The target is the dihydrolipoamide succinyltransferase component (E2) of the bacterial 2-oxoglutarate dehydrogenase complex.

Target sequence: MKIKLKLPRYGMNMEEATIVKWHKQPGDAIKEGDPLYEMETEKVTQVVEAPGDGTMIEILVEEDGIAEVGQAVCVVESA

Starting nanobody, numbered sequentially along the chain: QVQLQESGGGLVQAGGSLRLSCTYSGQTSGLYEVGWFRQAPGKERETVATITLRYGTTQYADAVKGRFTISRDNAKDTVYLEMNSLKPEDTAVYYCASLGVDYYRPSEINWGQGTQVTVSS

In silico complex, binder last:
């Protein structure tokens, strides 16, 4: 089943983040807890970990792109 | 899903101290941050202080820096706000709020019912 993963809110005042690095590429296997990407807010860089097992299908927001909280950033196929 | 229970509000003289408590329960797996907000009559709700539950990273509004301290006790599922050197301007309803990380839906802030703090001159 294909699922869009969305940029999570990692701070009560957070509205957006810049994706600075993807740790998974289309075709890569994903296990729960694996780093998926790093995002930068005004105050911190945060590693976003995979919430479950699956496969990376598509990246929707490329490196150096800005995503808003709740915006889909990638598509994964759940295991 | 997450329930928040505030306590510790009340009436205090200027220069005094209060400690607010916020106990969280329910579906608390994935909770990332807890904070205190306040709303004075006729004003918008504003951030007072926040703390992350895993690492204890804090942020404070400028108006309370040096006077208020936010802390957590993860063993008791409780976050505290120690308020010292209170001023009449600190009078407000204080709300506990929590934030969980959600990868599938937009993350929402969960709000408590609030506790009144009144600082008399």
């Amino acid at each position: 089943m294909k699922i869009k993963l969305k940029l999570p809110r990692y701070g009560m005042n957070m509205e957006e983040a810049t994706i600075v690095k993807w740790h998974k590429q289309p075709g890569d296997a994903i296990k729960e807890g694996d780093p998926l990407y790093e995002m930068e807010t005004e105050k911190v860089t945060q590693v976003v970990e995979a919430p479950g097992d699956g496969t990376m299908i598509e990246i929707l927001v490329e490196e150096d792109g800005i995503a808003e909280v709740g915006q889909a950033v990638c598509v994964v196929e759940s295991a | 899903q997450v329930q928040l229970q505030e306590s510790g509000g009340g009436l205090v003289q200027a220069g005094g101290s209060l400690r607010l408590s916020c106990t969280y329960s329910g579906q608390t797996s994935g909770l990332y941050e807890v904070g205190w907000f306040r709303q004075a009559p006729g004003k918008e709700r504003e951030t007072v202080a926040t703390i992350t539950l895993r690492y204890g990273t804090t942020q404070y509004a400028d108006a309370v820096k040096g006077r208020f301290t936010i802390s957590r006790d993860n063993a008791k599922d409780t976050v505290y706000l120690e308020m010292n050197s209170l001023k009449p301007e600190d009078t407000a309803v204080y709300y506990c709020a929590s934030l969980g990380v959600d990868y599938y839906r937009p993350s929402e802030i969960n709000w408590g019912q609030g506790t009144q703090v009144t600082v008399s001159s």

Everything said here about structures and binding comes from computer predictions, not from measurements.

## Variant 1: Y32Q/A97I

The replacements fall in CDR1 and CDR3 of the starting nanobody, which has no reliable docking position and so no contacts to assign. Predicted binding is reduced. The variant does not settle on the target either, leaving no structural explanation, and the start remains the running best.

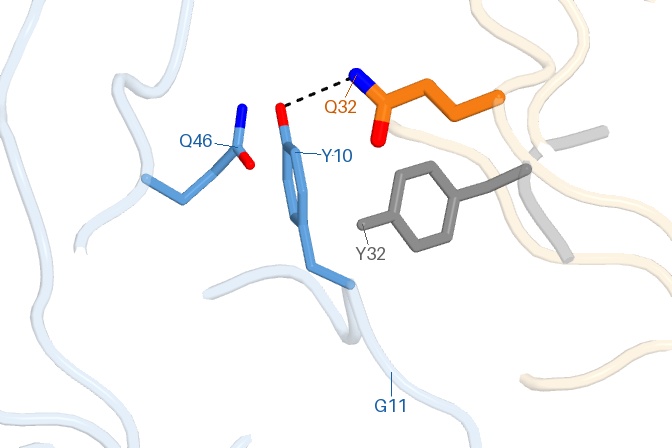
Y32Q near target Y10, G11 and Q46, with the old side chain gray, the new one orange and target residues blue. In every panel, a dashed line is a polar contact in that particular model; the text counts only contacts that most of the models share.

## Variant 2: Y103M

This replacement puts a flexible methionine in place of a CDR3 tyrosine with no established contacts. Predicted binding is improved, making this the running best. A defined interface appears: M103 rests against target L5, P8, V48 and P51, and its backbone hydrogen-bonds to that of target K6. A side chain less bulky than tyrosine may let the two backbones meet.

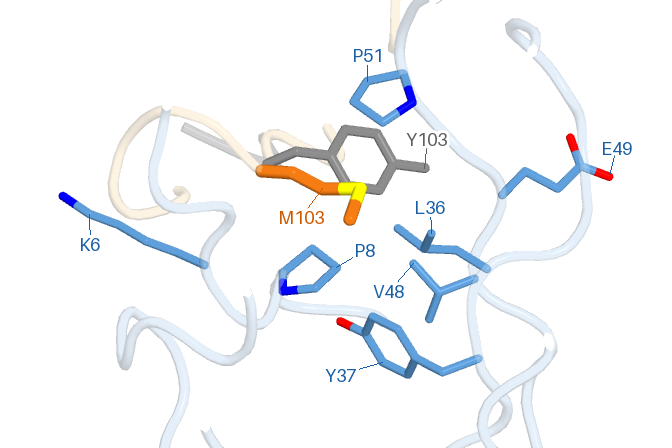
Y103M with target K6, P8, V48 and P51.

## Variant 3: Y32N/L99H/S107D

In the running best, Y32 of CDR1 lies against target Y10. In CDR3, L99 covers target R9, G11 and M12, while S107 contacts R9 and hydrogen-bonds to its backbone. Together the replacements reduce predicted binding and are dropped.

H99 adds a contact with target Y10, but N32 only grazes that ring, and D107 loses the hydrogen bond without forming a salt bridge to R9. Binder I109 also leaves target M12. These losses may outweigh the new contacts, though no single replacement can be blamed.

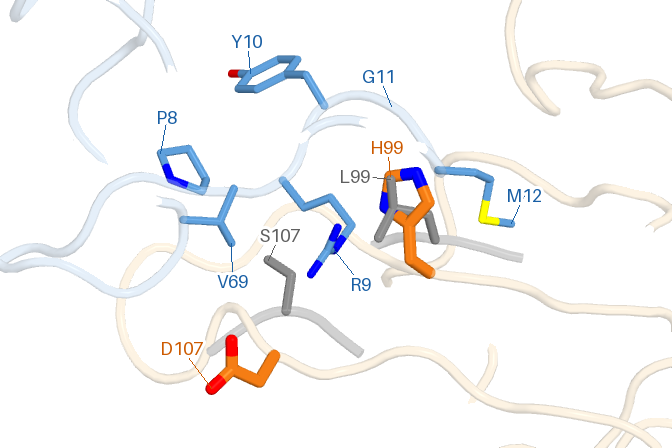
L99H/S107D with target R9, Y10, G11 and M12.

## Variant 4: V34L/D102F

V34 in CDR1 just brushes target M12, and D102 in CDR3 does the same to target P8. With both enlarged, predicted binding is sharply reduced, and the pair is discarded. No dependable binding arrangement remains. Either replacement might disturb the shape of the binder's loops.

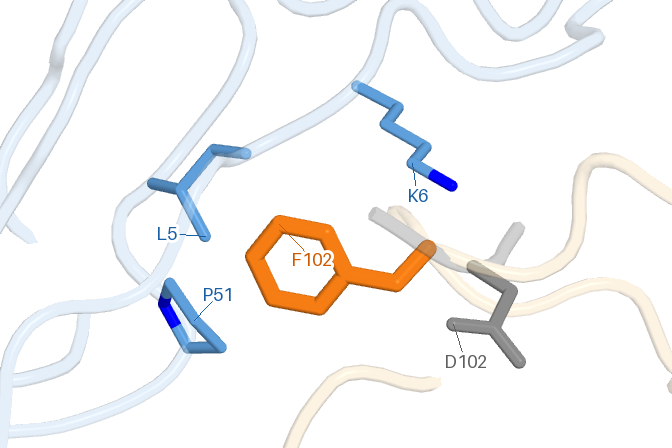
D102F with target L5, K6 and P51.

## Variant 5: S107T

This adds a methyl group to the serine that hydrogen-bonds to the backbone of target R9. Predicted binding is essentially unchanged, so serine stays. T107 still lies against R9 but lacks the hydrogen bond, suggesting that this bond contributes little.

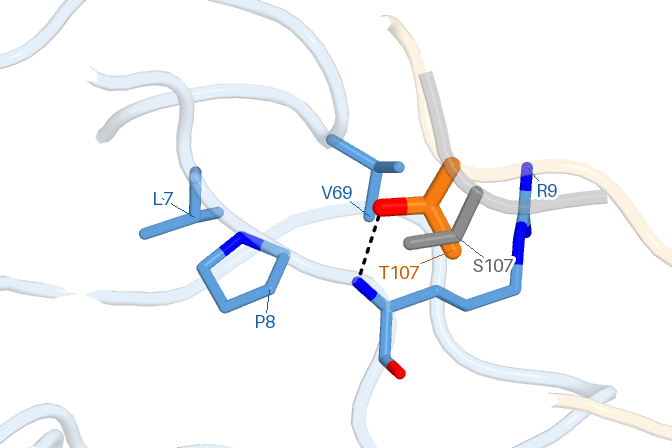
S107T with target L7, P8, R9 and V69.

## Variant 6: Y55G/P106G

Y55 in CDR2 has no lasting contact with the target, and P106 in CDR3 only skims target K6. The two glycines leave predicted binding about the same and are not kept. Each touches the target as little as its predecessor, although binder I109 loses target M12. Neither original side chain seems essential.

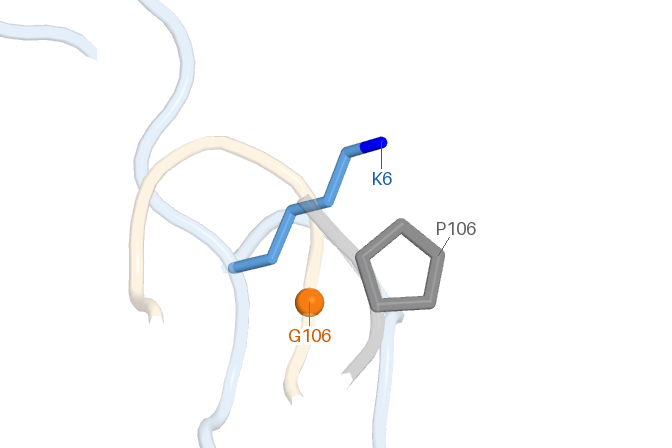
P106G beside target K6.

## Variant 7: V101I

V101 in CDR3 sits against target P8 and Y10. Extending it to isoleucine improves predicted binding, and the variant becomes the running best. I101 touches the same residues, so its extra carbon probably fits more snugly against their rings.

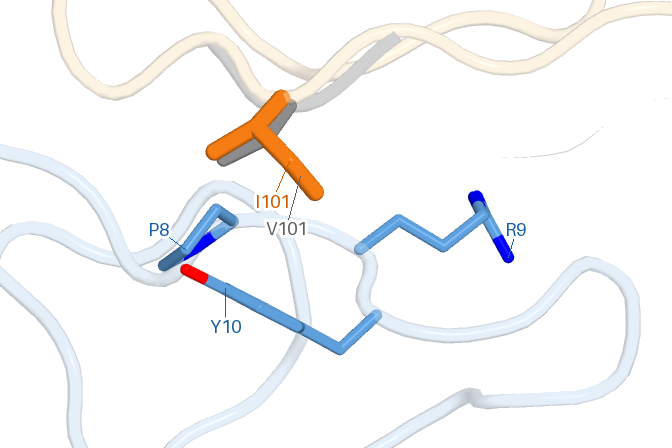
V101I with target P8, R9 and Y10.

## Variant 8: Y104H

Y104 in CDR3 spans target I3, L5 and P51, and its backbone hydrogen-bonds to target K6. Predicted binding is greatly reduced with histidine, so tyrosine stays. H104 retains only P51, and the loss spreads: binder I101 leaves target P8, and binder M103 leaves target L5. The smaller, more polar ring is probably unable to anchor the loop on this hydrophobic patch.

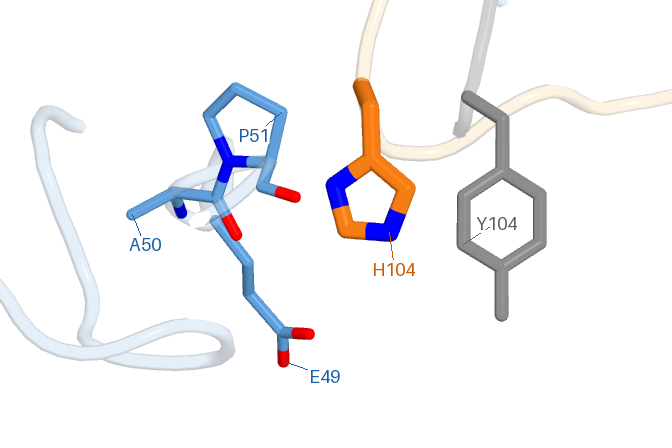
Y104H with target E49, A50 and P51, the old binder laid onto the new pose.

## Variant 9: D102N

D102 lightly touches target K6 and P8, and asparagine removes its charge while keeping its shape. The result is no real change in predicted binding, and D102 remains. N102 makes the same faint contacts, so the charge appears unimportant despite the nearby lysine.

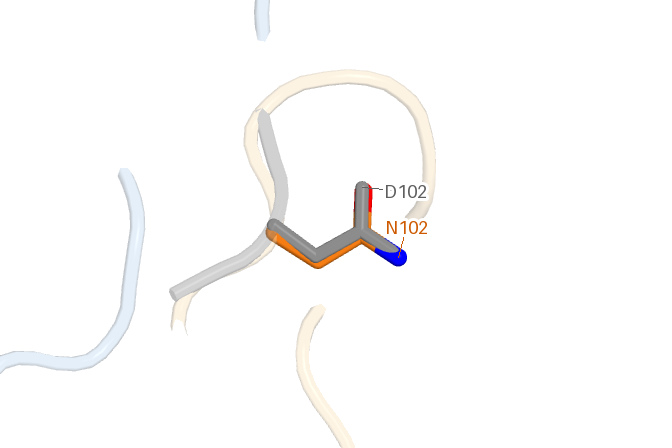
D102N, with no target residue close enough to be drawn.

## Variant 10: P106G/S107G

P106 now rests on target K6, while S107 contacts target R9 and hydrogen-bonds to its backbone. This time predicted binding is improved, and both glycines enter the running best.

G106 forms a backbone-to-backbone hydrogen bond with R9, and the backbone of G107 also bonds to that residue. Glycine allows unusual backbone angles and, unlike proline, has an amide hydrogen to donate. Since P106G brought no gain alongside Y55G, the closer approach may need both glycines, though S107G is not tested alone.

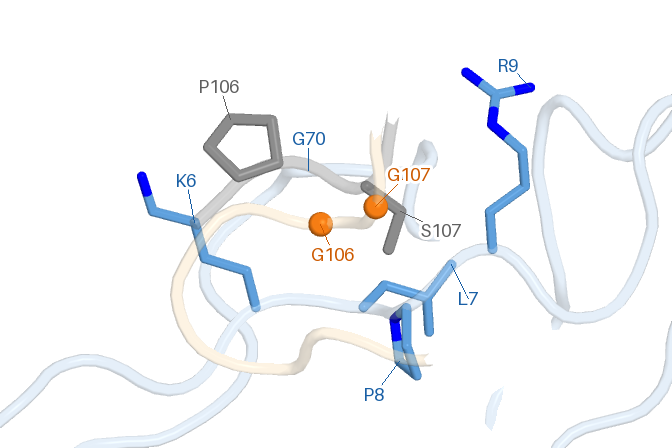
P106G/S107G with target K6, L7, P8 and R9.

## Variant 11: A97M/D102S/I109D

All three positions lie in CDR3. A97 touches target M12, D102 grazes target P8, and I109 leans on target R9 and M12. A large reduction in predicted binding follows, and the set is rejected. The binder no longer docks reliably. Crowding at 97 or a charge beside the hydrophobic M12 could be responsible, but the effects cannot be separated.

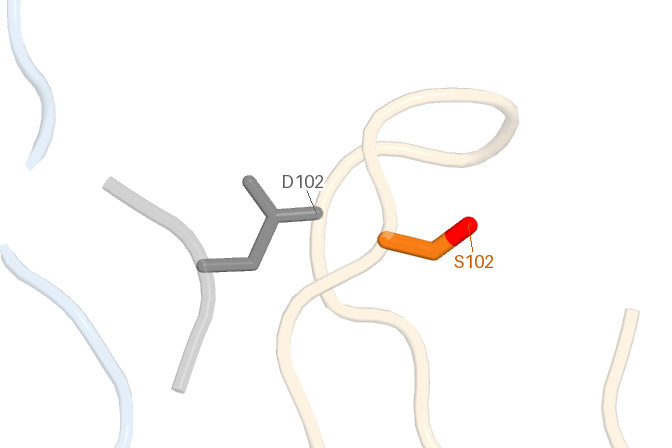
D102S in the variant laid onto the earlier design's pose, with no target residue close enough to be drawn.

## Variant 12: G35L/I109T

G35 in CDR1 lies at the edge of target M12, which I109 contacts along with target R9. Predicted binding is strongly reduced, and the running best stands. With no trustworthy placement to inspect, the cause is uncertain. Leucine may take up room that M12 needs, or threonine may offer it too little hydrophobic surface.

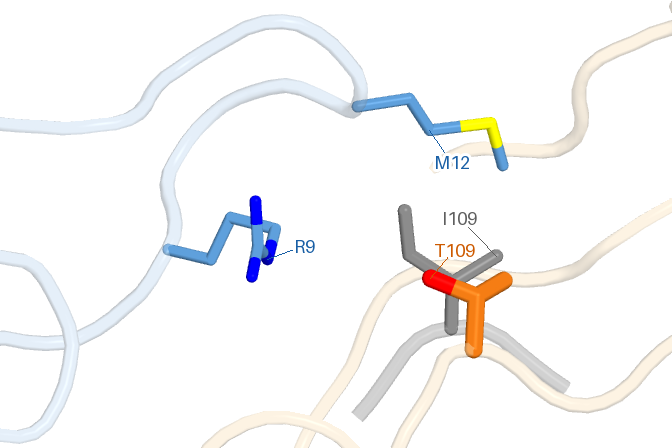
I109T with target R9 and M12, the variant laid onto the earlier design's pose.

## Variant 13: I109F

Here the isoleucine against target R9 and M12 alone becomes aromatic. The replacement reduces predicted binding and is not adopted. F109 keeps both partners, but M12 loses binder A97 and meets binder T50. The contacts give no clear cause, although isoleucine's shape may simply fit better.

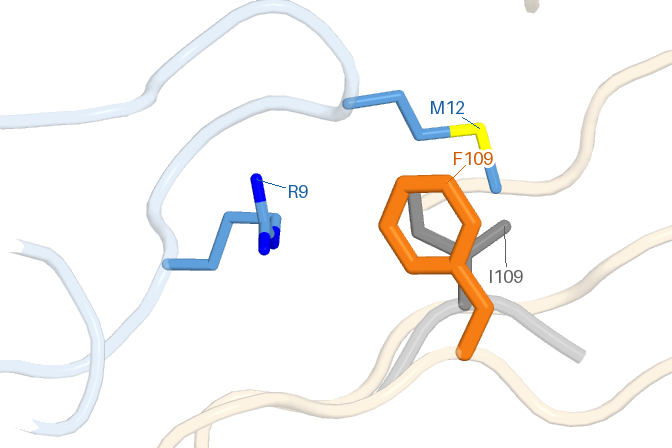
I109F with target R9 and M12.

## Variant 14: G106F

G106 pairs its backbone with that of target R9. With phenylalanine, predicted binding is much reduced, so glycine is retained. The model finds no convincing complex, perhaps because a large ring prevents the backbones from approaching.

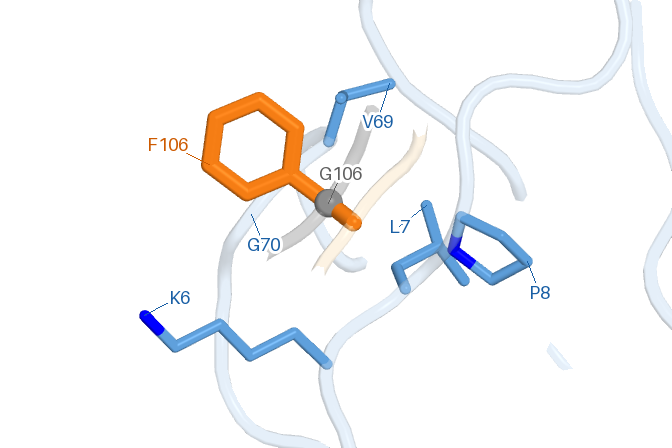
G106F with target K6, L7, P8, V69 and G70.

## Variant 15: Y104V

The tyrosine covering target I3, L5 and P51 gives way to a small hydrophobic residue. Predicted binding is reduced, and Y104 is kept. V104 misses the patch and only brushes target K6. Taken with Y104H, this suggests that the position needs reach as well as nonpolar surface.

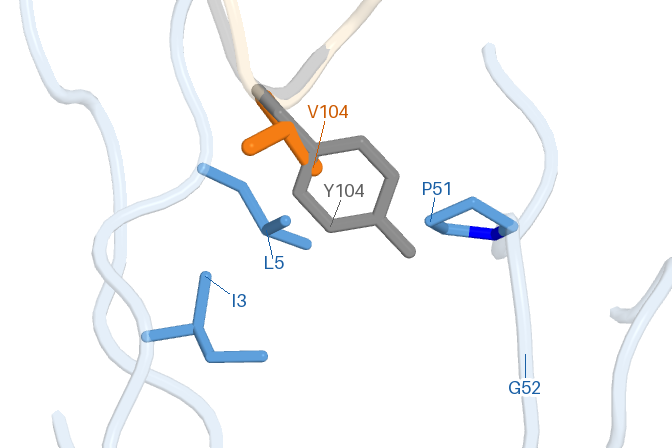
Y104V with target I3, L5, P51 and G52.

## Variant 16: V34M/L99Y/M103H

V34 grazes target M12, and L99 covers target R9, G11 and M12. M103 contacts target L5, P8, V48 and P51 and pairs with the K6 backbone. The combination improves predicted binding and becomes the running best.

Y99 keeps leucine's partners, adds target Y10 and hydrogen-bonds to the G11 backbone. M34 remains peripheral, H103 keeps only P51 and the K6 bond, and binder T50 gains target M12. Tyrosine's wider coverage is a plausible source of the gain, but none of the three replacements is tested alone.

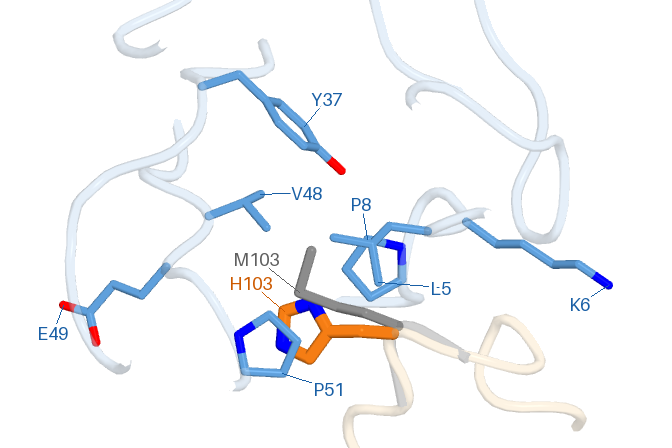
M103H with target L5, K6, P8, V48 and P51.

## What the predictions favor

The best design overall carries V34M/L99Y/V101I/Y103H/P106G/S107G. Its predicted binding is greatly improved over the start, and its interface is modelled with confidence.

Final sequence: QVQLQESGGGLVQAGGSLRLSCTYSGQTSGLYEMGWFRQAPGKERETVATITLRYGTTQYADAVKGRFTISRDNAKDTVYLEMNSLKPEDTAVYYCASYGIDHYRGGEINWGQGTQVTVSS

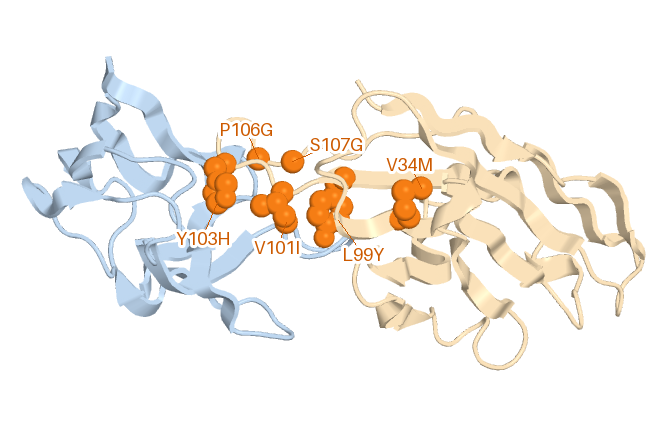
The final complex, with the target pale blue, the binder pale orange and side chains that differ from the start as orange spheres.

The predictions favor a binder that grips the target's R9–N13 loop and the neighboring hydrophobic patch, mainly through CDR3. A large aromatic residue, binder Y104, suits target I3, L5 and P51. Binder Y32 and I101 supply nonpolar surface for target Y10, while binder Y99 lies along the loop. Target M12 is surrounded by binder E33, F37, T50, Y99 and I109. Binder E33 also hydrogen-bonds to the M12 backbone, and framework T47 to target N13.

Backbone hydrogen bonds complete the interface. Methionine or histidine at binder 103 allows pairing with target K6, and glycines at 106 and 107 allow bonding to target R9. The side chain at binder 55 and the charge at 102 appear dispensable.

The predictions disfavor a smaller residue at binder 104, a bulky ring at 106 and phenylalanine at 109. Polar residues at 109 and added bulk at 35, 97 or 102 also merit caution, although these appear only in combinations.